User: The target is a tetratrico peptide repeat group 5 domain-containing protein from Bacillaceae.

Target sequence: MNQQQIETIDSFLREGNDSDALKQLHHWLKDNPHDGDVHYYLASTYDSKGEEKKAYPHYEKAIELGLDEEKVKGAFLGLGSTYRTLGMYKESKATFELGLARFPEDNALKVFYSLTLYNVREHEKAMEVLLTCLIETTHDQNILQYRNALAFYSKQLNRIWV

Starting binder: MTAAEARAELERLAAGDSPLSREEVDRITRLLFAIKTAGDEETFERFVRLDRISALFADFDRFR

The two are predicted to dock like this:
Amino acid sequence: MNQQQIETIDSFLREGNDSDALKQLHHWLKDNPHDGDVHYYLASTYDSKGEEKKAYPHYEKAIELGLDEEKVKGAFLGLGSTYRTLGMYKESKATFELGLARFPEDNALKVFYSLTLYNVREHEKAMEVLLTCLIETTHDQNILQYRNALAFYSKQLNRIWV
Amino acid sequence: MTAAEARAELERLAAGDSPLSREEVDRITRLLFAIKTAGDEETFERFVRLDRISALFADFDRFR
């Protein structure tokens, strides 16, 4: 997509005119069916409307076609969350793991990944991811004084010390 | 891109022993994603276990 097309869609979305945004995006897609950016905007617009079942195929296509770094990160997060909302937990987990393979330091991906880990009953791993993210991002000195203990326990939550 | 073409490119990307470049990581994750969305679980699991590629998933513990 070019800058003029981006401004056109942003203008529709600022006005709350999702219907005209979707019409315009589908029109551009007919002329250029391999535009990853158009698929990304379709997905994010359907997602913001709560139409996750329409959103996820466009997220999939956008990732396959290739996106710039900020959009591809947003697409992994959006798709992983959309799959989770639909109860597609295996697809959600794989999406977040691929996203984290690409962006291993992204804390938003880590947090949303932990939600999906809860849904697939990997509760210990979900807690480890969240605790690690908490101690790495918090500025609360009351938490930070226990950083080493929390890091130690996060890997062995079920262990009993006698 | 066909499944055979995706597998062939993944084999080539997996064959090196140097650290993966940013561009190589992007390419590998896109190819793995395409294989996964195509439903080819066996191929996906094979590639994520290859030494060079598995390192991308081992880095999850580097959240600290």

Model: All structures and binding effects here are computed estimates, untested by experiment.

User: The first trial changes the binder by F33L+F60Y. Is that harmful or helpful to the complex?

Model: Very harmful, by prediction. Binder F33, in helix 2, lies against target E60, I63, E64, L79 and L98, while the binder's loop residue F60 meets target E97 and L100. The variant has no reliable placement. Shrinking such a well-connected ring could be costly, but either change may be responsible.

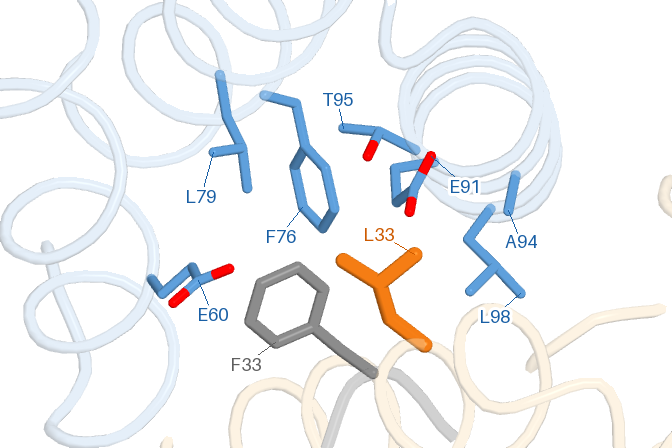
F33L near target E60, L79 and L98, with the old side chain gray, the new one orange and target residues blue, as in all the close-ups. Only one of the repeated predictions is pictured each time, with dashes for its possible hydrogen bonds; the text goes by what most predictions agree on, which may be fewer bonds.

User: How does L56I affect recognition of the target?

Model: Predicted recognition suffers. In binder helix 4, L56 only grazes target A101, and isoleucine makes fuller contact. Binder F57 also reaches target E97, but V25 loses target R102. These contacts don't clearly explain the decline.

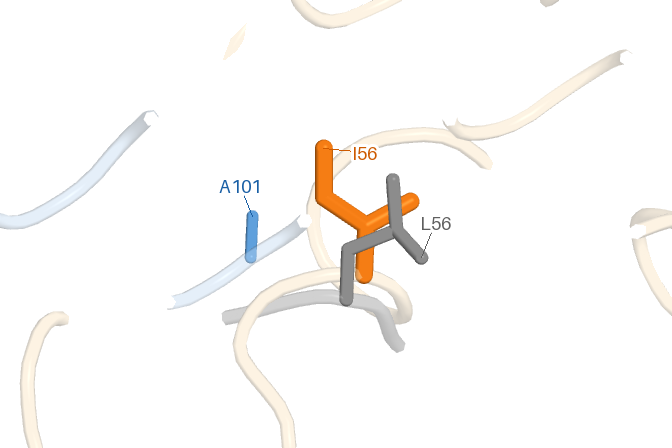
L56I beside target A101.

User: Would F33Y tighten or loosen the grip?

Model: Neither, the predictions suggest, so the baseline stays. Tyrosine keeps most of the ring's contacts, giving up target L98 and hydrogen bonding to target T95. The binder shifts, and its K36 gains a salt bridge to target E60 while its F44 leaves target L98. Gains and losses may cancel.

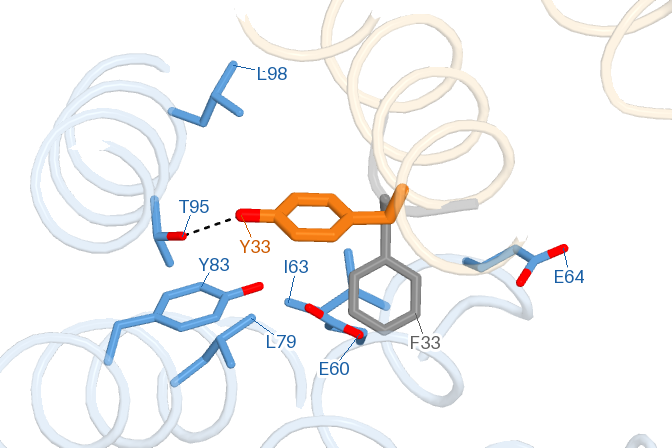
F33Y among target I63, L79, T95 and L98, with the old binder overlaid on the new pose.

User: Claim: the L56E variant should bind better than the baseline. Agree or disagree?

Model: Disagree; it is predicted to bind worse. Glutamate loses even the light touch on target A101, whose methyl group offers a charge nothing to pair with. The binder also moves, breaking its contacts with target A94 and L98.

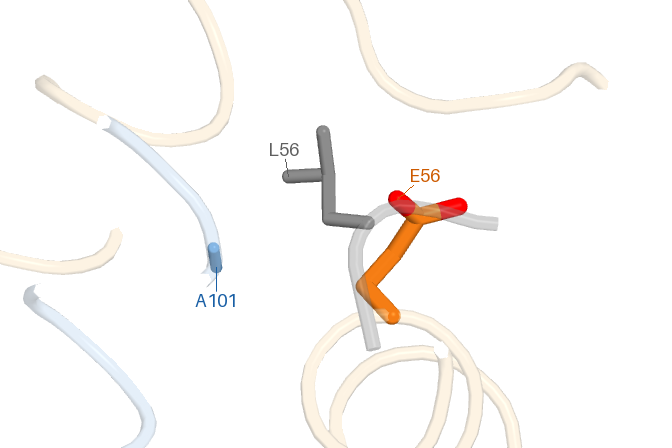
L56E near target A101.

User: Does R30I+L56M harm or help?

Model: Neither; it is computed to be roughly neutral and isn't kept. Binder R30, in helix 2, hydrogen bonds to the backbone of target L65 and touches G66, whereas isoleucine just brushes target I63. M56 settles against target A101 and binder T29 gains target F76 and L98, which may offset that loss.

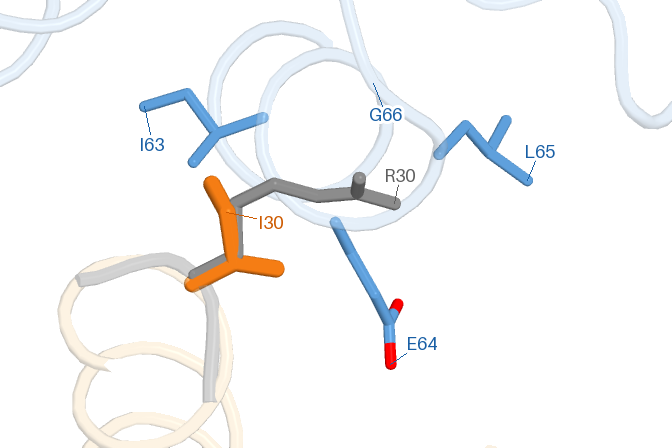
R30I near target I63, E64, L65 and G66.

User: What does A34V do to recognition?

Model: Predicted recognition improves, and this becomes the baseline. In binder helix 2, A34 scarcely reaches target E64, but valine rests against it. The extra carbons probably fill a small gap, outweighing the loss of binder T37's hydrogen bond to the same glutamate.

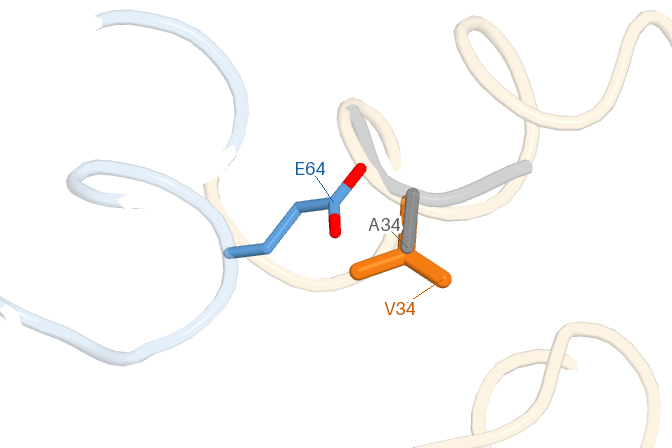
A34V beside target E64.

User: Would F44D make the grip tighter or looser?

Model: Much looser, in the prediction. Binder F44, in helix 3, covers target L98, and with aspartate no dependable complex emerges. A short, charged side chain is probably a poor partner for this hydrophobic spot.

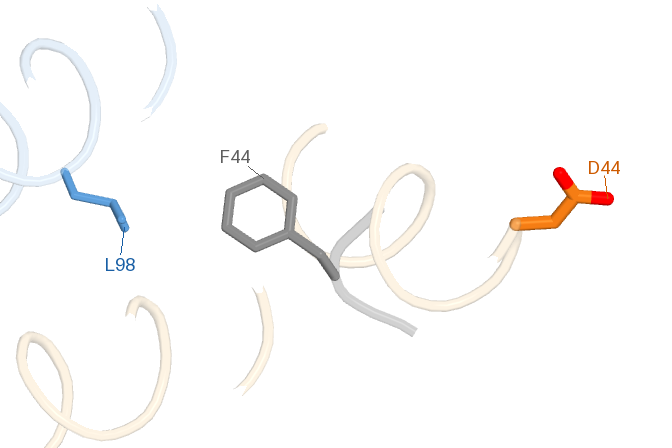
F44D near target L98, with the variant overlaid on the earlier pose.

User: Claim: L56K+R62P should outdo the baseline. Agree or disagree?

Model: Disagree; predicted binding is far worse. Binder L56 skims target A101, and R62, in a loop, has no lasting target partner. The variant's position is too uncertain to read contacts from. Lysine adds charge by a nonpolar spot and proline restricts the backbone, but their effects can't be separated.

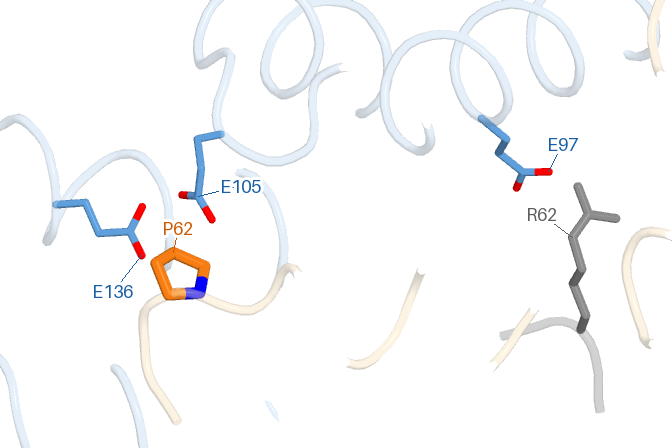
R62P with target E97, E105 and E136, the variant overlaid on the earlier pose.

User: Is E45F+L50S harmful or helpful?

Model: Helpful, by prediction, and both changes enter the baseline. Binder E45, in helix 3, has no stable target contact, while phenylalanine lies against target K90 and E91, plausibly using their side-chain carbons as a nonpolar surface. Binder loop position 50 stays off the target with either residue. The pose shifts too, bringing binder T29 onto target F76. The new ring is the likelier contributor, though this trial doesn't isolate it.

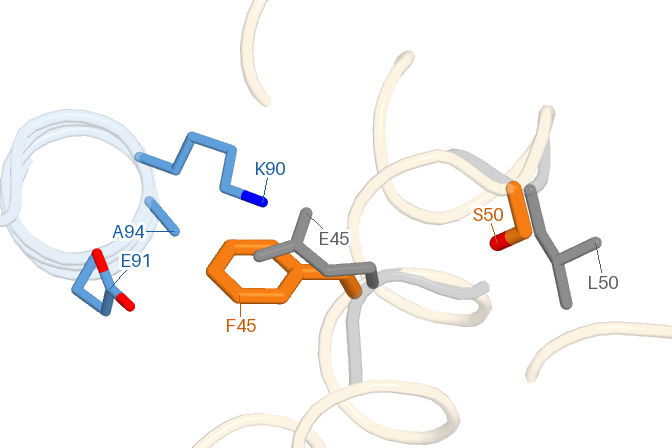
E45F+L50S with target K90, E91 and A94, the old binder overlaid on the new pose.

User: Can you explain the effect of R30Q+L32K on recognition?

Model: Predicted recognition suffers badly. Binder R30 now hydrogen bonds to the backbone of target E64 and L65 and touches G66; glutamine keeps only the E64 bond. Nearby in helix 2, binder K32 meets target L98 as L32 does, but brings a charge to that hydrophobic patch. Either change could be the cause.

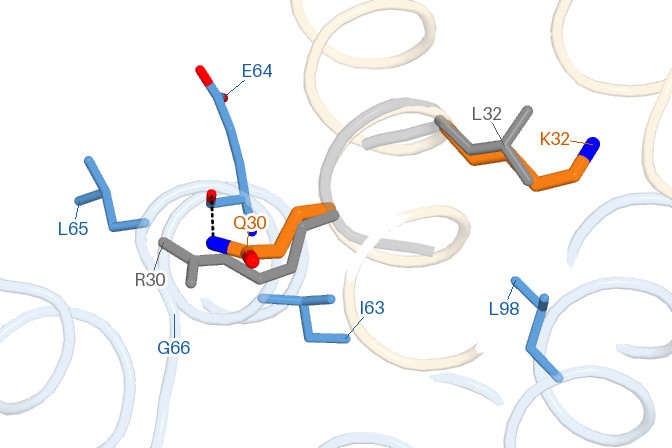
R30Q+L32K near target E64, L65, G66 and L98.

User: Would F45N tighten or loosen the grip?

Model: It is expected to loosen it greatly. The small, polar asparagine loses the ring's contacts with target K90 and E91, and the binder shifts, pulling its T29 off target F76. This suggests F45 helps hold the whole arrangement.

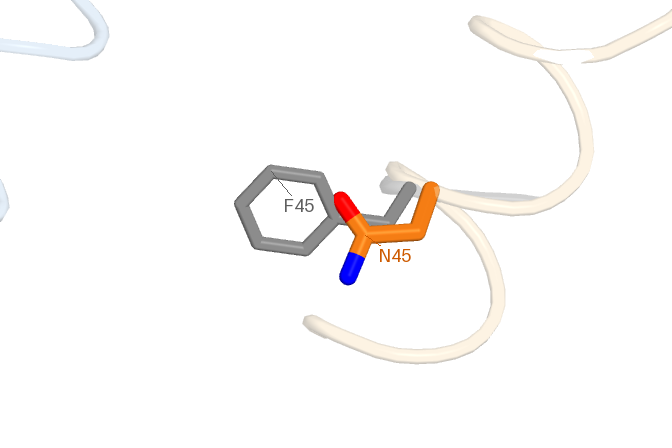
F45N, with the old binder overlaid on the new pose and no target residue close enough to draw.

User: Claim: R22Y+F45L should be a better binder than the baseline. Agree or disagree?

Model: Disagree; it is computed to bind worse. Binder R22, in helix 2, sits near the like-charged target R102. Tyrosine removes that potential repulsion but hardly reaches target A101. Binder L45 keeps target K90 and E91, perhaps covering them less well than a flat ring. Neither change is tested alone.

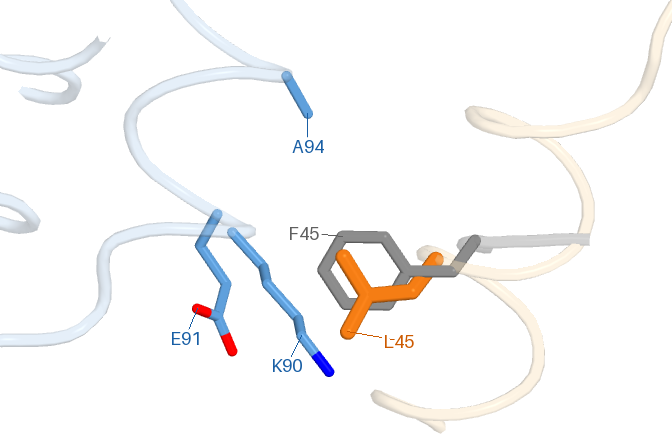
F45L beside target K90, E91 and A94.

User: Does F45Y+V48A harm or help the complex?

Model: The predicted harm is large. In binder helix 3, F45 contacts target K90 and E91, and V48 contacts target A94. Neither replacement holds on to the target, so this nonpolar contact area disappears. The binder moves, also losing the salt bridge from its K36 to target E60.

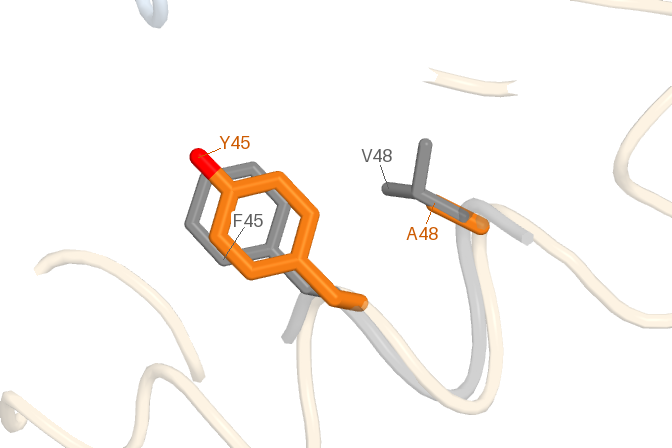
F45Y+V48A, with the old binder overlaid on the new pose and no target residue near enough to draw.

User: How does F45Y alone affect recognition?

Model: Predicted recognition falls sharply, so the previous drop need not depend on V48A. Tyrosine still meets target K90, but hydrogen bonds to the backbone of target E91 instead of lying against that residue. The hydroxyl may disturb the ring's seating, though the contacts don't explain so large a loss.

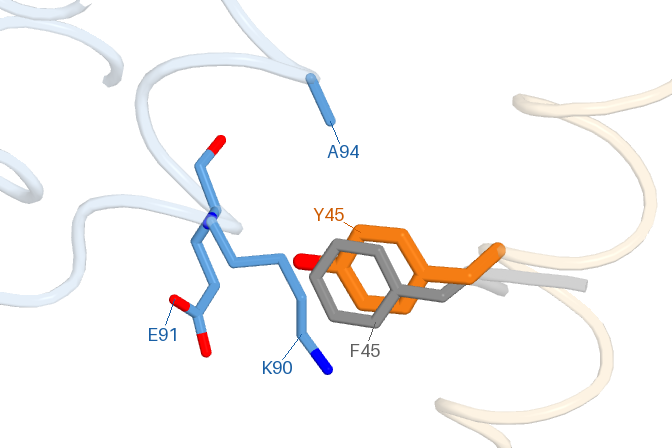
F45Y beside target K90, E91 and A94.

User: Would R30L tighten or loosen the grip?

Model: Loosen it, according to the prediction. Leucine touches target I63 and E64, but its side chain cannot replace arginine's hydrogen bonds to the backbone of target E64 and L65, and the pose shifts. Those bonds probably help here, although R30I+L56M is neutral on an earlier baseline.

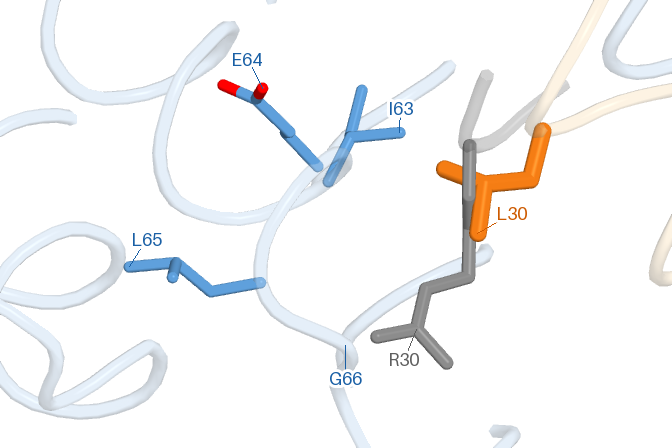
R30L near target I63, E64, L65 and G66.

User: Claim: F60L+R64S should beat the baseline. Agree or disagree?

Model: Disagree; it is predicted to be about equal and isn't kept. In the binder's terminal loop, F60 contacts target L100, A101 and Y113, while leucine keeps L100 and adds target E97. Serine drops binder R64's salt bridge to target E105. The loop seems to tolerate some variation.

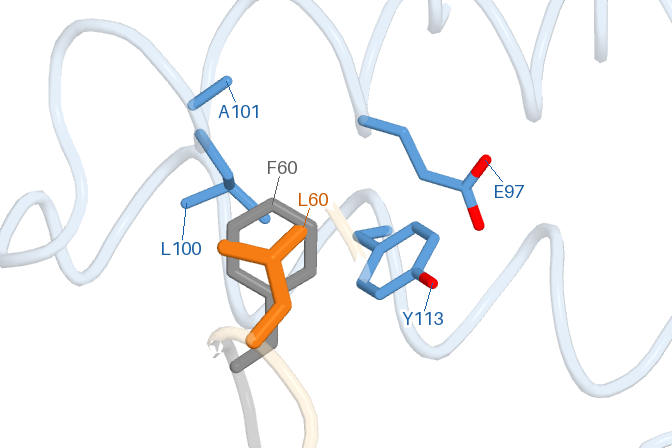
F60L among target E97, L100, A101 and Y113.

User: Is S18G+T29I harmful or helpful?

Model: Helpful, by prediction, and both changes are kept. Binder loop position 18 has no steady partner before or after. In helix 2, I29 meets target F76 as threonine does, but with a wholly nonpolar side chain that should suit the ring better. Binder F44 gains target L98 as F57 leaves it, and F45 adds target A94. A contribution from the glycine can't be excluded.

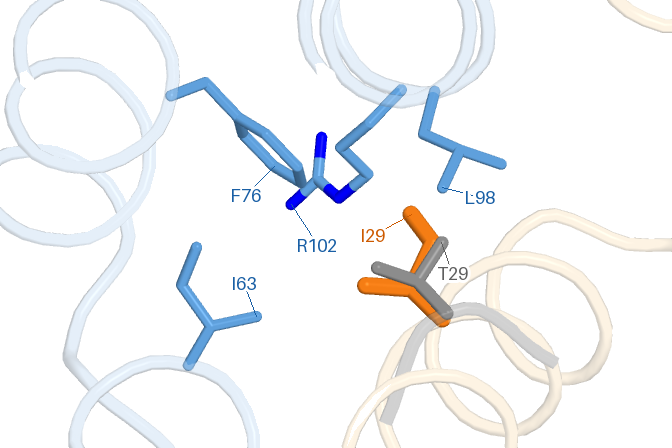
T29I among target I63, F76, L98 and R102.

User: Which design is best overall?

Model: The one carrying S18G+T29I+A34V+E45F+L50S, predicted to bind far better than the start, with a confidently modelled interface.

Its sequence is: MTAAEARAELERLAAGDGPLSREEVDRIIRLLFVIKTAGDEETFFRFVRSDRISALFADFDRFR

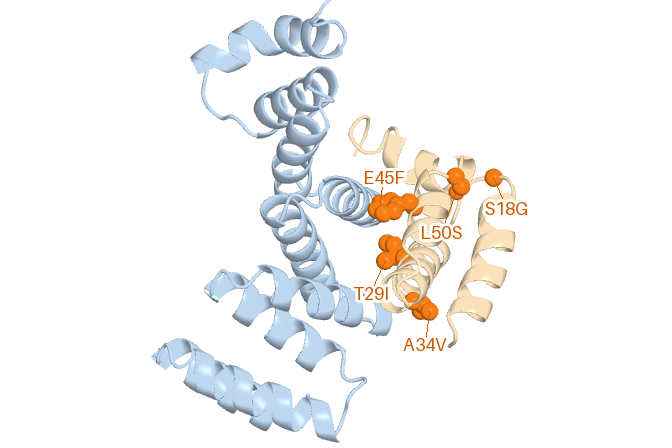
The final complex, with the target pale blue, the binder pale orange and side chains that differ from the start as orange spheres.

User: What does this target want from a binder?

Model: The predictions favor a nonpolar face on helices 2 and 3. Binder I29 meets target F76, L32 and F44 cover target L98, and V34 rests on target E64. Binder position 33 suits an aromatic ring against target I63 and L79. At binder position 45, over target K90, E91 and A94, phenylalanine fares best.

Polar contacts border that face. Binder R30 bonds to the backbone of target E64 and L65, and binder R22, D26 and K36 form salt bridges with target E69, R102 and E60 respectively, though the trials don't isolate those bridges.

The predictions argue against aspartate at binder position 44, asparagine or tyrosine at 45, leucine at 30, and glutamate or isoleucine at 56. Lysine at 32 or 56 is also suspect, but appears only in paired changes.